Designing a minibinder for a DUF3106 domain-containing protein

How does a small protein grip a surface that is both greasy and highly charged? Our target, a DUF3106 domain-containing protein from Bacteroidota, posed that problem. Its largely helical site mixed aromatic and aliphatic side chains with many arginines, and covering such a surface means displacing water that charged groups are reluctant to lose.

The target sequence was: MKRFLFILSLFVLTTAPILAQDDDDVDDNATIRDKMSEYIQERLKLSPEEAKKFKPVFIEYFKDWKKTARENRGDNLVMRQKITDLQVKYRARFKEIVGEQRSNLIFTHQRGFIQELRRLRQERLKNNPGKRNPEGKTK

The starting binder, a helical protein of 83 residues, was: MDLQELLNKVFEILVDEEDNDEAFFFLMELNEEAEILEGEDEETIREKLEEFIENLEEAAKKNKKFRKAAYEIIDLIEDYLNS

In silico complex, binder last:
Amino acid sequence: MKRFLFILSLFVLTTAPILAQDDDDVDDNATIRDKMSEYIQERLKLSPEEAKKFKPVFIEYFKDWKKTARENRGDNLVMRQKITDLQVKYRARFKEIVGEQRSNLIFTHQRGFIQELRRLRQERLKNNPGKRNPEGKTK
Amino acid sequence: MDLQELLNKVFEILVDEEDNDEAFFFLMELNEEAEILEGEDEETIREKLEEFIENLEEAAKKNKKFRKAAYEIIDLIEDYLNS
């Protein structure tokens, strides 16, 4: 129950230029990476002290993720293997911060965030059904 | 072109986008979904690719820096679906 409200809150923050009139401009500038990090922190119930240590390591992970994908472009099977290896490497680093049990769940929650954002986008499109062009080429 | 070739071309476009969180999000999503999609039947593949197009259009409306790449990917997928 609380997890769905948190996800909807994140989605509203990303889609609300209408509400960007005060210091919540910080919310309008929040990146998808930041929202994923916050989602994972909430799911794992990190203390403020744990969150301070988690955030910079998670940023490094994303940088290494992108680098790994770039280095293995053109071979998707090897890319998937290398991404998994990267996740095992970072699980060990996260274990020092959040403990073994929670470190084993980080990438499951990463996947959960991606899936939920996709579902929310589809629900928004369902609520605005008149925009589909059945055969139009939009060029 | 077949599905694997389509997915490789989409990966390359997304990976080549720099400093673009929308592209990075789609790259991560595609990385997780590509293996599953390659194992599905034709009807499921079509449904998933049409959903992907819709999500790309939504992202392109909100992110000017991603718009060119998003429509390039949409054109590739539509060409695949109509071939």

Every structure and every effect on binding described here came from computation rather than experiment.

At the start, the binder's first helix lay along target residues K66 to M79. Its second covered the target's I32, M36, F62, W65 and I114, and its third met target R118 to R124. Each design was made from the best one so far, the baseline, and compared with it. Mutations were always in the binder.

The first design combined E22->I and F25->I in the second helix. E22 had formed a salt bridge with target R121, and F25 had rested against target I32, I114 and L117. The pair was predicted to be tolerated, ranking about level, and the baseline stayed. Both isoleucines touched target I32, and I25 kept target I114. New nonpolar contact may have offset what was lost.

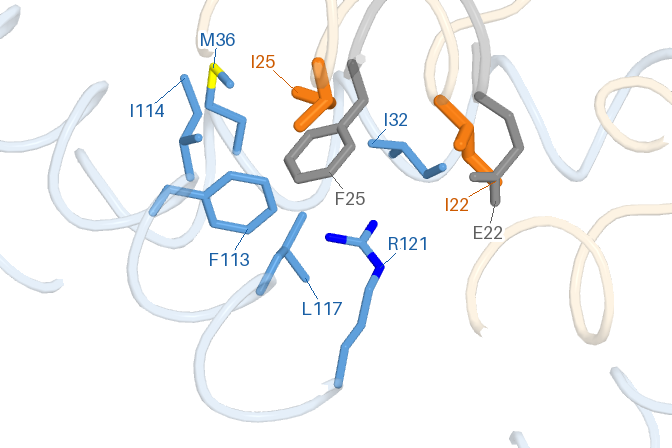
Binder mutations E22->I and F25->I, with old side chains in gray, new ones in orange, and target residues including I32, I114 and R121 in blue. These views use one predicted model apiece and draw its polar contacts as dashes; the discussion ignores those that don't recur across predictions.

Next, E22->A alone removed the same bridge to target R121. This design ranked higher and became the baseline. The alanine only grazed target N29, but the binder shifted: its N8 gained a hydrogen bond to the backbone of target G74, its E12 met target R73, and its A34 met target R80. Perhaps the small side chain let the whole binder settle better.

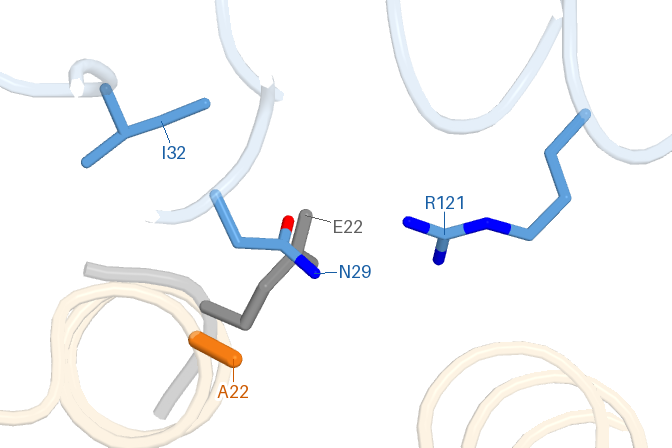
E22->A beside target N29, I32 and R121.

In the first helix, L7->R was paired with E18->K. L7 had brushed target N76, while E18 had formed a salt bridge with target R70. The design ranked far lower. Both new residues made only glancing contact, and binder N8 lost its hydrogen bonds to target G74 and N76. Extra positive charge probably suited this basic surface poorly, though neither mutation was tested alone.

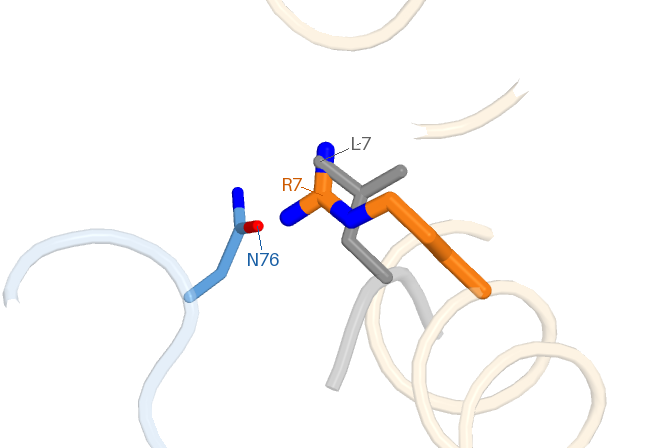
L7->R near target N76.

E32->F and E38->N changed second-helix glutamates that had paired with target R111 and R80, respectively. Together they were predicted to be severely damaging. F32 lay against target R111 and Q115, and N38 scarcely reached target R80. The ring's packing apparently could not make up for the missing salt bridges.

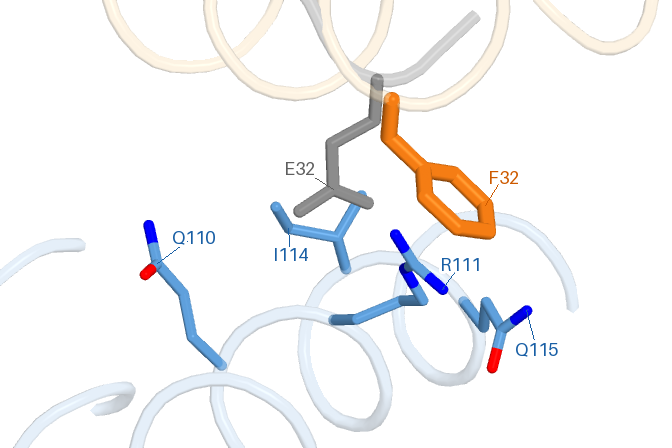
E32->F among target Q110, R111, I114 and Q115.

Then came N8->Y with L27->R. In the first helix, N8 had hydrogen-bonded to target N76 and to the backbone of target G74 and N76; in the second, L27 had leaned on target W65. This design ranked far lower. It could not be placed reliably on the target, so its contacts were unknown. Either the bulky ring or the added charge might have been responsible.

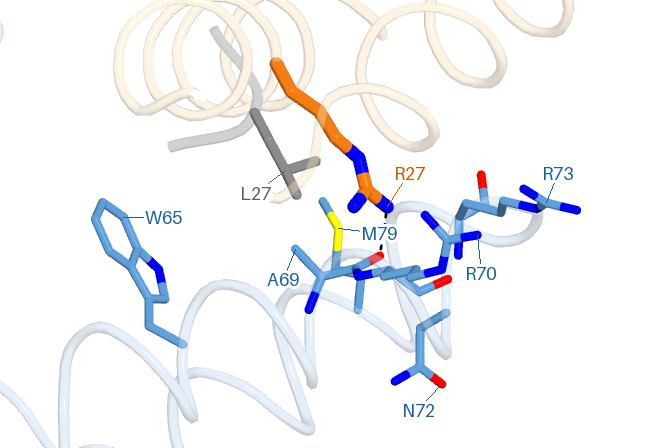
L27->R with target residues including W65, R73 and M79.

N8->Q lengthened the amide side chain that bonded to target G74 and N76. The mutation was predicted to be tolerated, and the baseline was unchanged. With the binder slightly differently engaged, glutamine still bonded to target N76 and found the backbone of target R73 in place of G74. Keeping an amide, which both donates and accepts hydrogen bonds, seemed sufficient.

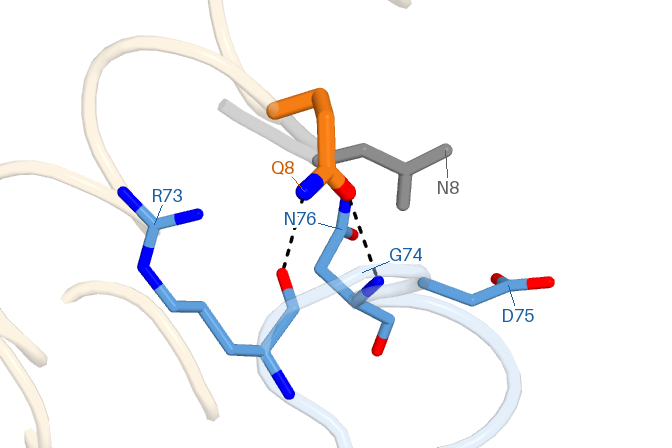
N8->Q alongside target R73, G74, D75 and N76.

N8->T offered the same target residues, G74 and N76, a hydroxyl group. It ranked lower. Threonine still touched G74 and hydrogen-bonded to N76, but the bonds to the target backbone disappeared. Its short, branched side chain probably could not reproduce the amide's reach.

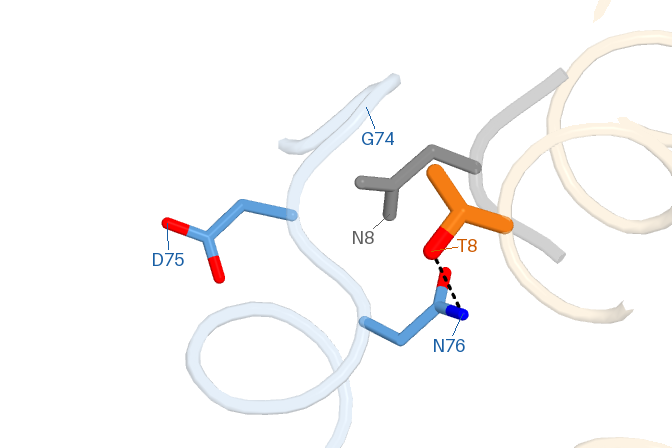
N8->T next to target G74, D75 and N76.

The next design joined D16->E in the first helix to N55->Y in the third. D16 had made a salt bridge with target R73, and N55 had rested on target R121. The predicted damage was large. The binder moved, E16 found no lasting partner, and Y55 stayed against target R121. Losing the bridge despite keeping the charge may have mattered, although the tyrosine could also have contributed.

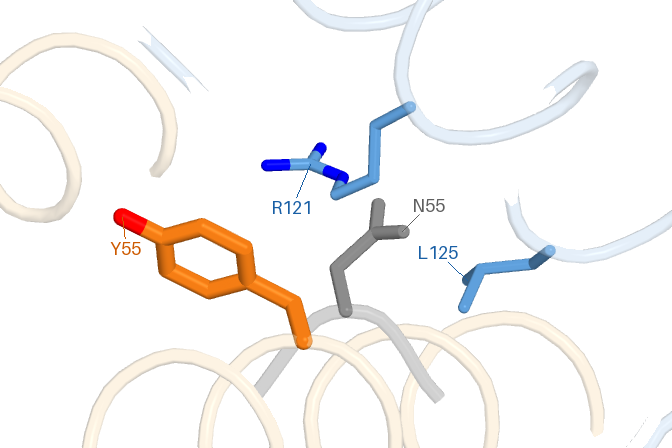
N55->Y beside target R121 and L125.

E12->L replaced a first-helix glutamate that lay against target R73 and G74. The design fell far below the baseline. Leucine kept only target R73, and binder N8 no longer nestled against target G74. An acidic side chain plausibly suited the neighboring arginine better than a hydrocarbon did.

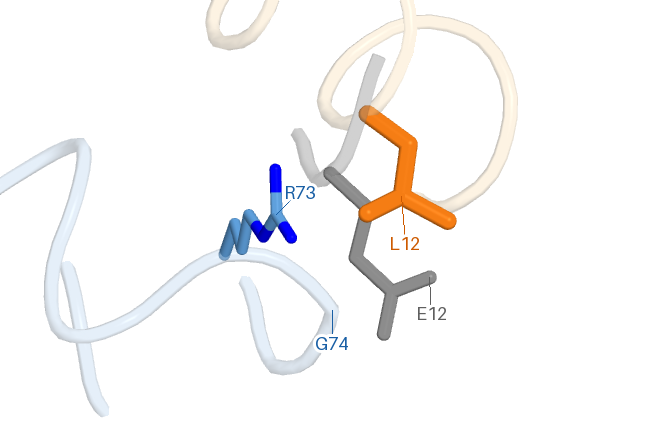
E12->L facing target R73 and G74.

N8->F put an aromatic ring where the amide had bonded to target G74 and N76. This was predicted to be highly damaging, and no dependable binding arrangement emerged. A phenyl ring cannot make those hydrogen bonds and may also have been too large.

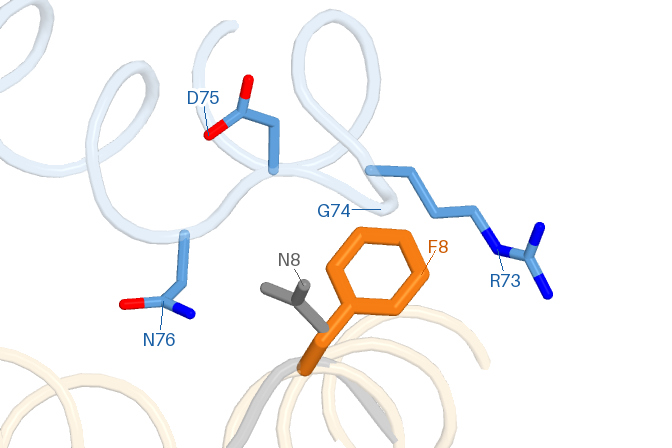
N8->F overlaid on the baseline's pose, near target R73, G74, D75 and N76.

In the second helix, F24->L altered a residue seated against target F62, W65 and K66. It ranked far lower. Leucine still reached the target's aromatic pair but lost K66. The broad, flat face of phenylalanine probably filled this patch better than a branched chain could.

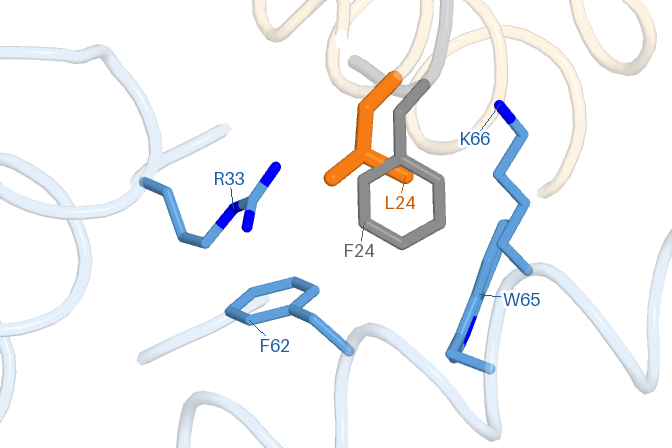
F24->L with target R33, F62, W65 and K66.

D16->A and F24->G trimmed away both the acid paired with target R73 and the ring lying on target F62, W65 and K66. The combination was predicted to be very damaging. A16 had no stable contact, G24 hardly met the patch, and binder N8 lost its bonds to the target backbone. Lost packing and glycine's weak preference for helices were plausible causes, alongside the missing bridge.

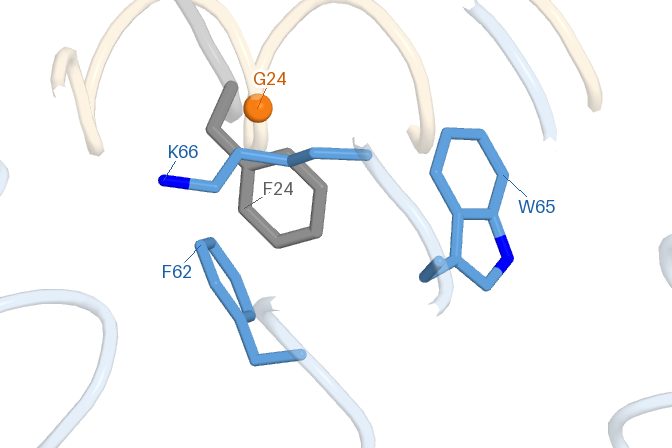
F24->G opposite target F62, W65 and K66.

M28->V shortened a second-helix side chain that had extended to target M36, F62 and W65. The design ranked much lower. In a shifted pose, valine touched target W65 and I114 but neither M36 nor F62. Methionine's length and flexibility seemed important for reaching across this nonpolar surface.

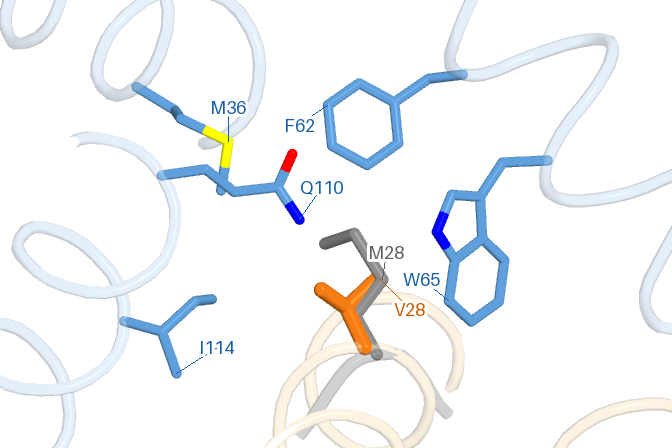
M28->V among target M36, F62, W65, Q110 and I114.

One helical turn along, N31->I replaced an amide lying against target W65 and M79. The mutation was predicted to be strongly damaging. Isoleucine kept both partners, so the local contacts did not explain the result, although binder N8 and E12 lost contact with target G74.

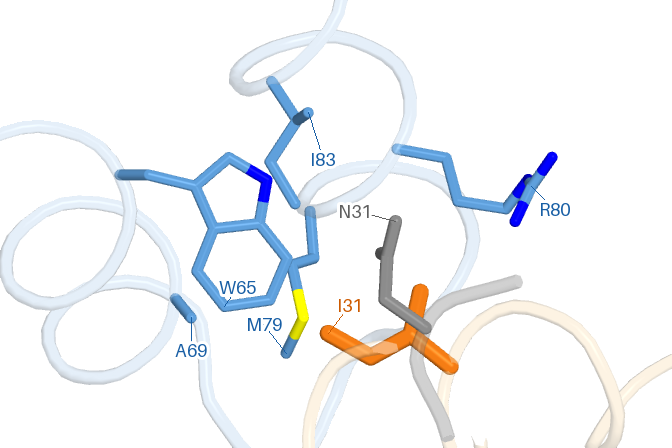
N31->I near target residues including W65, M79 and I83.

E29->K reversed the charge of a second-helix residue that had touched target I114 and formed a salt bridge with target R118. It ranked far lower. Lysine retained only target I114, the binder shifted, and its N8 lost hydrogen bonds to the target backbone. Repulsion from target R118 was a likely cause.

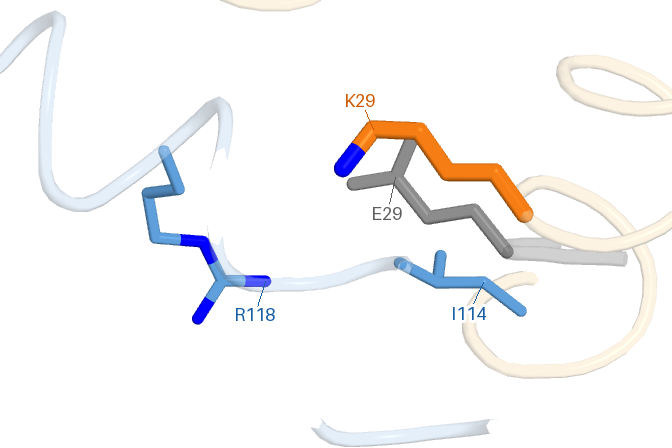
E29->K beside target I114 and R118.

N31->L brought a different side chain to the position adjoining target W65 and M79. The predicted effect was severely damaging. Yet leucine kept those contacts and added target R80 and I83, so touching more of the target did not ensure a better design. Since isoleucine also fared badly, this position may have preferred something small and polar, for reasons the contacts did not reveal.

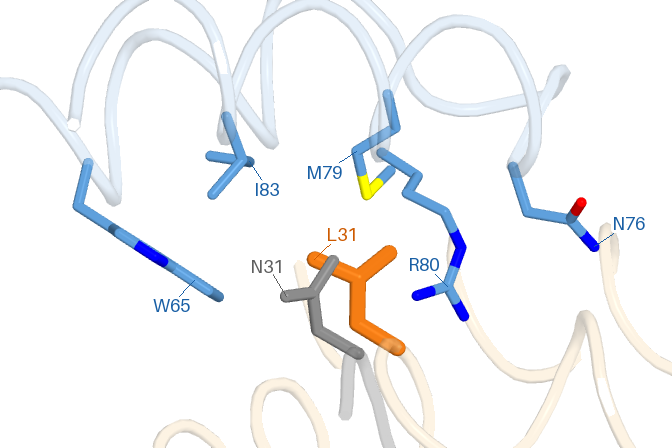
N31->L with target W65, N76, M79, R80 and I83.

N8->M exchanged the amide bonded to target G74 and N76 for a flexible thioether. This design ranked far below the baseline. Methionine merely rested on target G74, without hydrogen bonds. Taken with the other substitutions here, that suggested a need for the amide's bonding pattern, which glutamine largely preserved and threonine only partly supplied.

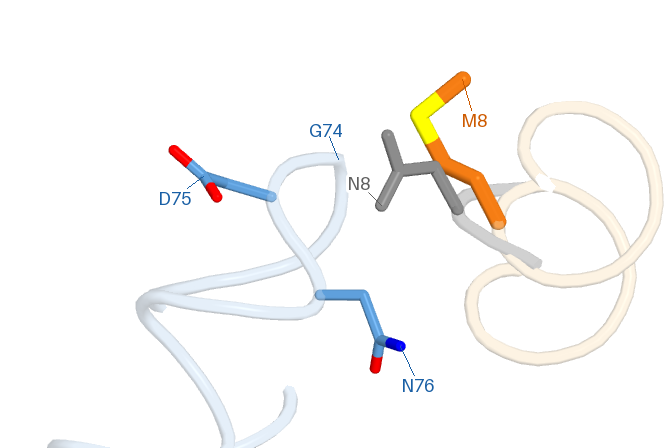
N8->M next to target G74, D75 and N76.

E18->M, at the end of the first helix, was combined with F25->I. E18 had paired with target R70, and F25 had covered target I32, I114 and L117. The pair was predicted to be advantageous and became the baseline. M18 lay along target K66, A69 and R70 while its backbone bonded to target N29, and I25 kept target I32 and L117.

Nearby, binder D19 gained a backbone hydrogen bond to target N29 and a salt bridge with target K66. Against that, binder N8 lost target G74, and binder E29 lost its bridge to target R118. Methionine may have helped by covering the hydrocarbon stems of lysine and arginine, but neither mutation was tested alone, so the credit belonged to the pair.

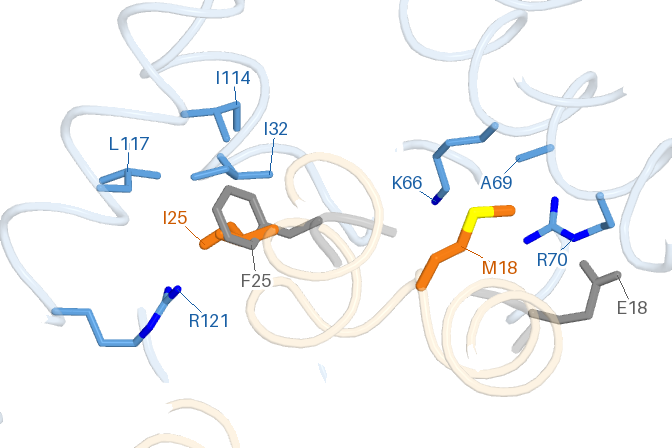
E18->M and F25->I with target residues including I32, K66, A69, R70 and L117.

On that baseline, N20->A changed a loop residue that had skimmed target N29, and D21->F changed a second-helix residue that had hydrogen-bonded to target N29 and touched target I32. The design ranked far lower. Its position on the target was too uncertain to assign contacts. Removing polar groups where the helix began may have disturbed both the turn and its hold on target N29.

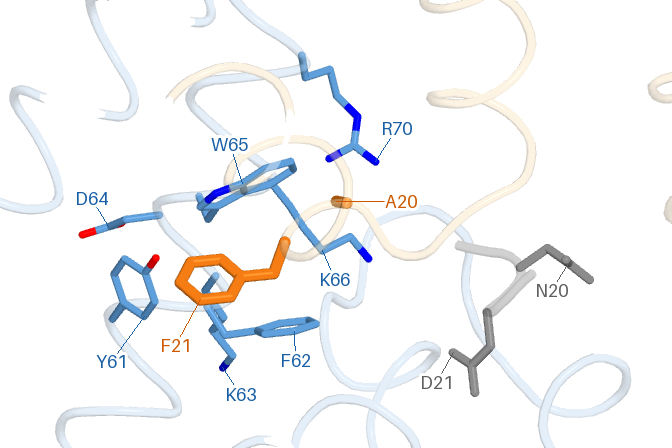
N20->A and D21->F overlaid on the baseline's pose, near target residues including F62, W65 and K66.

The best design overall therefore carried E18->M, E22->A and F25->I. It ranked far higher than the start, and its interface was predicted with confidence.

Its sequence was: MDLQELLNKVFEILVDEMDNDAAFIFLMELNEEAEILEGEDEETIREKLEEFIENLEEAAKKNKKFRKAAYEIIDLIEDYLNS

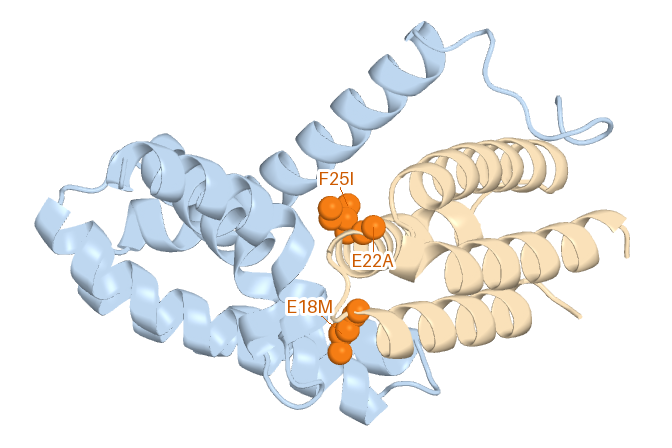
The whole final complex, with the target in pale blue, the binder in pale orange, and side chains that differ from the start as orange spheres.

So what did this target want from a binder? At the center, the predictions favored an aromatic F24 against target F62, W65 and K66, and a long, flexible M28 reaching target M36 and W65. They favored an amide at binder position 8 for hydrogen bonding around target N76, asparagine over leucine or isoleucine at position 31, and a small alanine at position 22. Methionine at 18 and isoleucine at 25 were favored together.

Around that center, the predictions favored keeping an acidic rim: binder E12 and D16 by target R73, binder E29 near target R118 and R121, and binder E32 and E38 by target R111 and R80, although some of that evidence came from paired mutations. They argued against adding positive charge, shrinking the central nonpolar side chains, or assuming that a polar contact would improve if it were made greasy.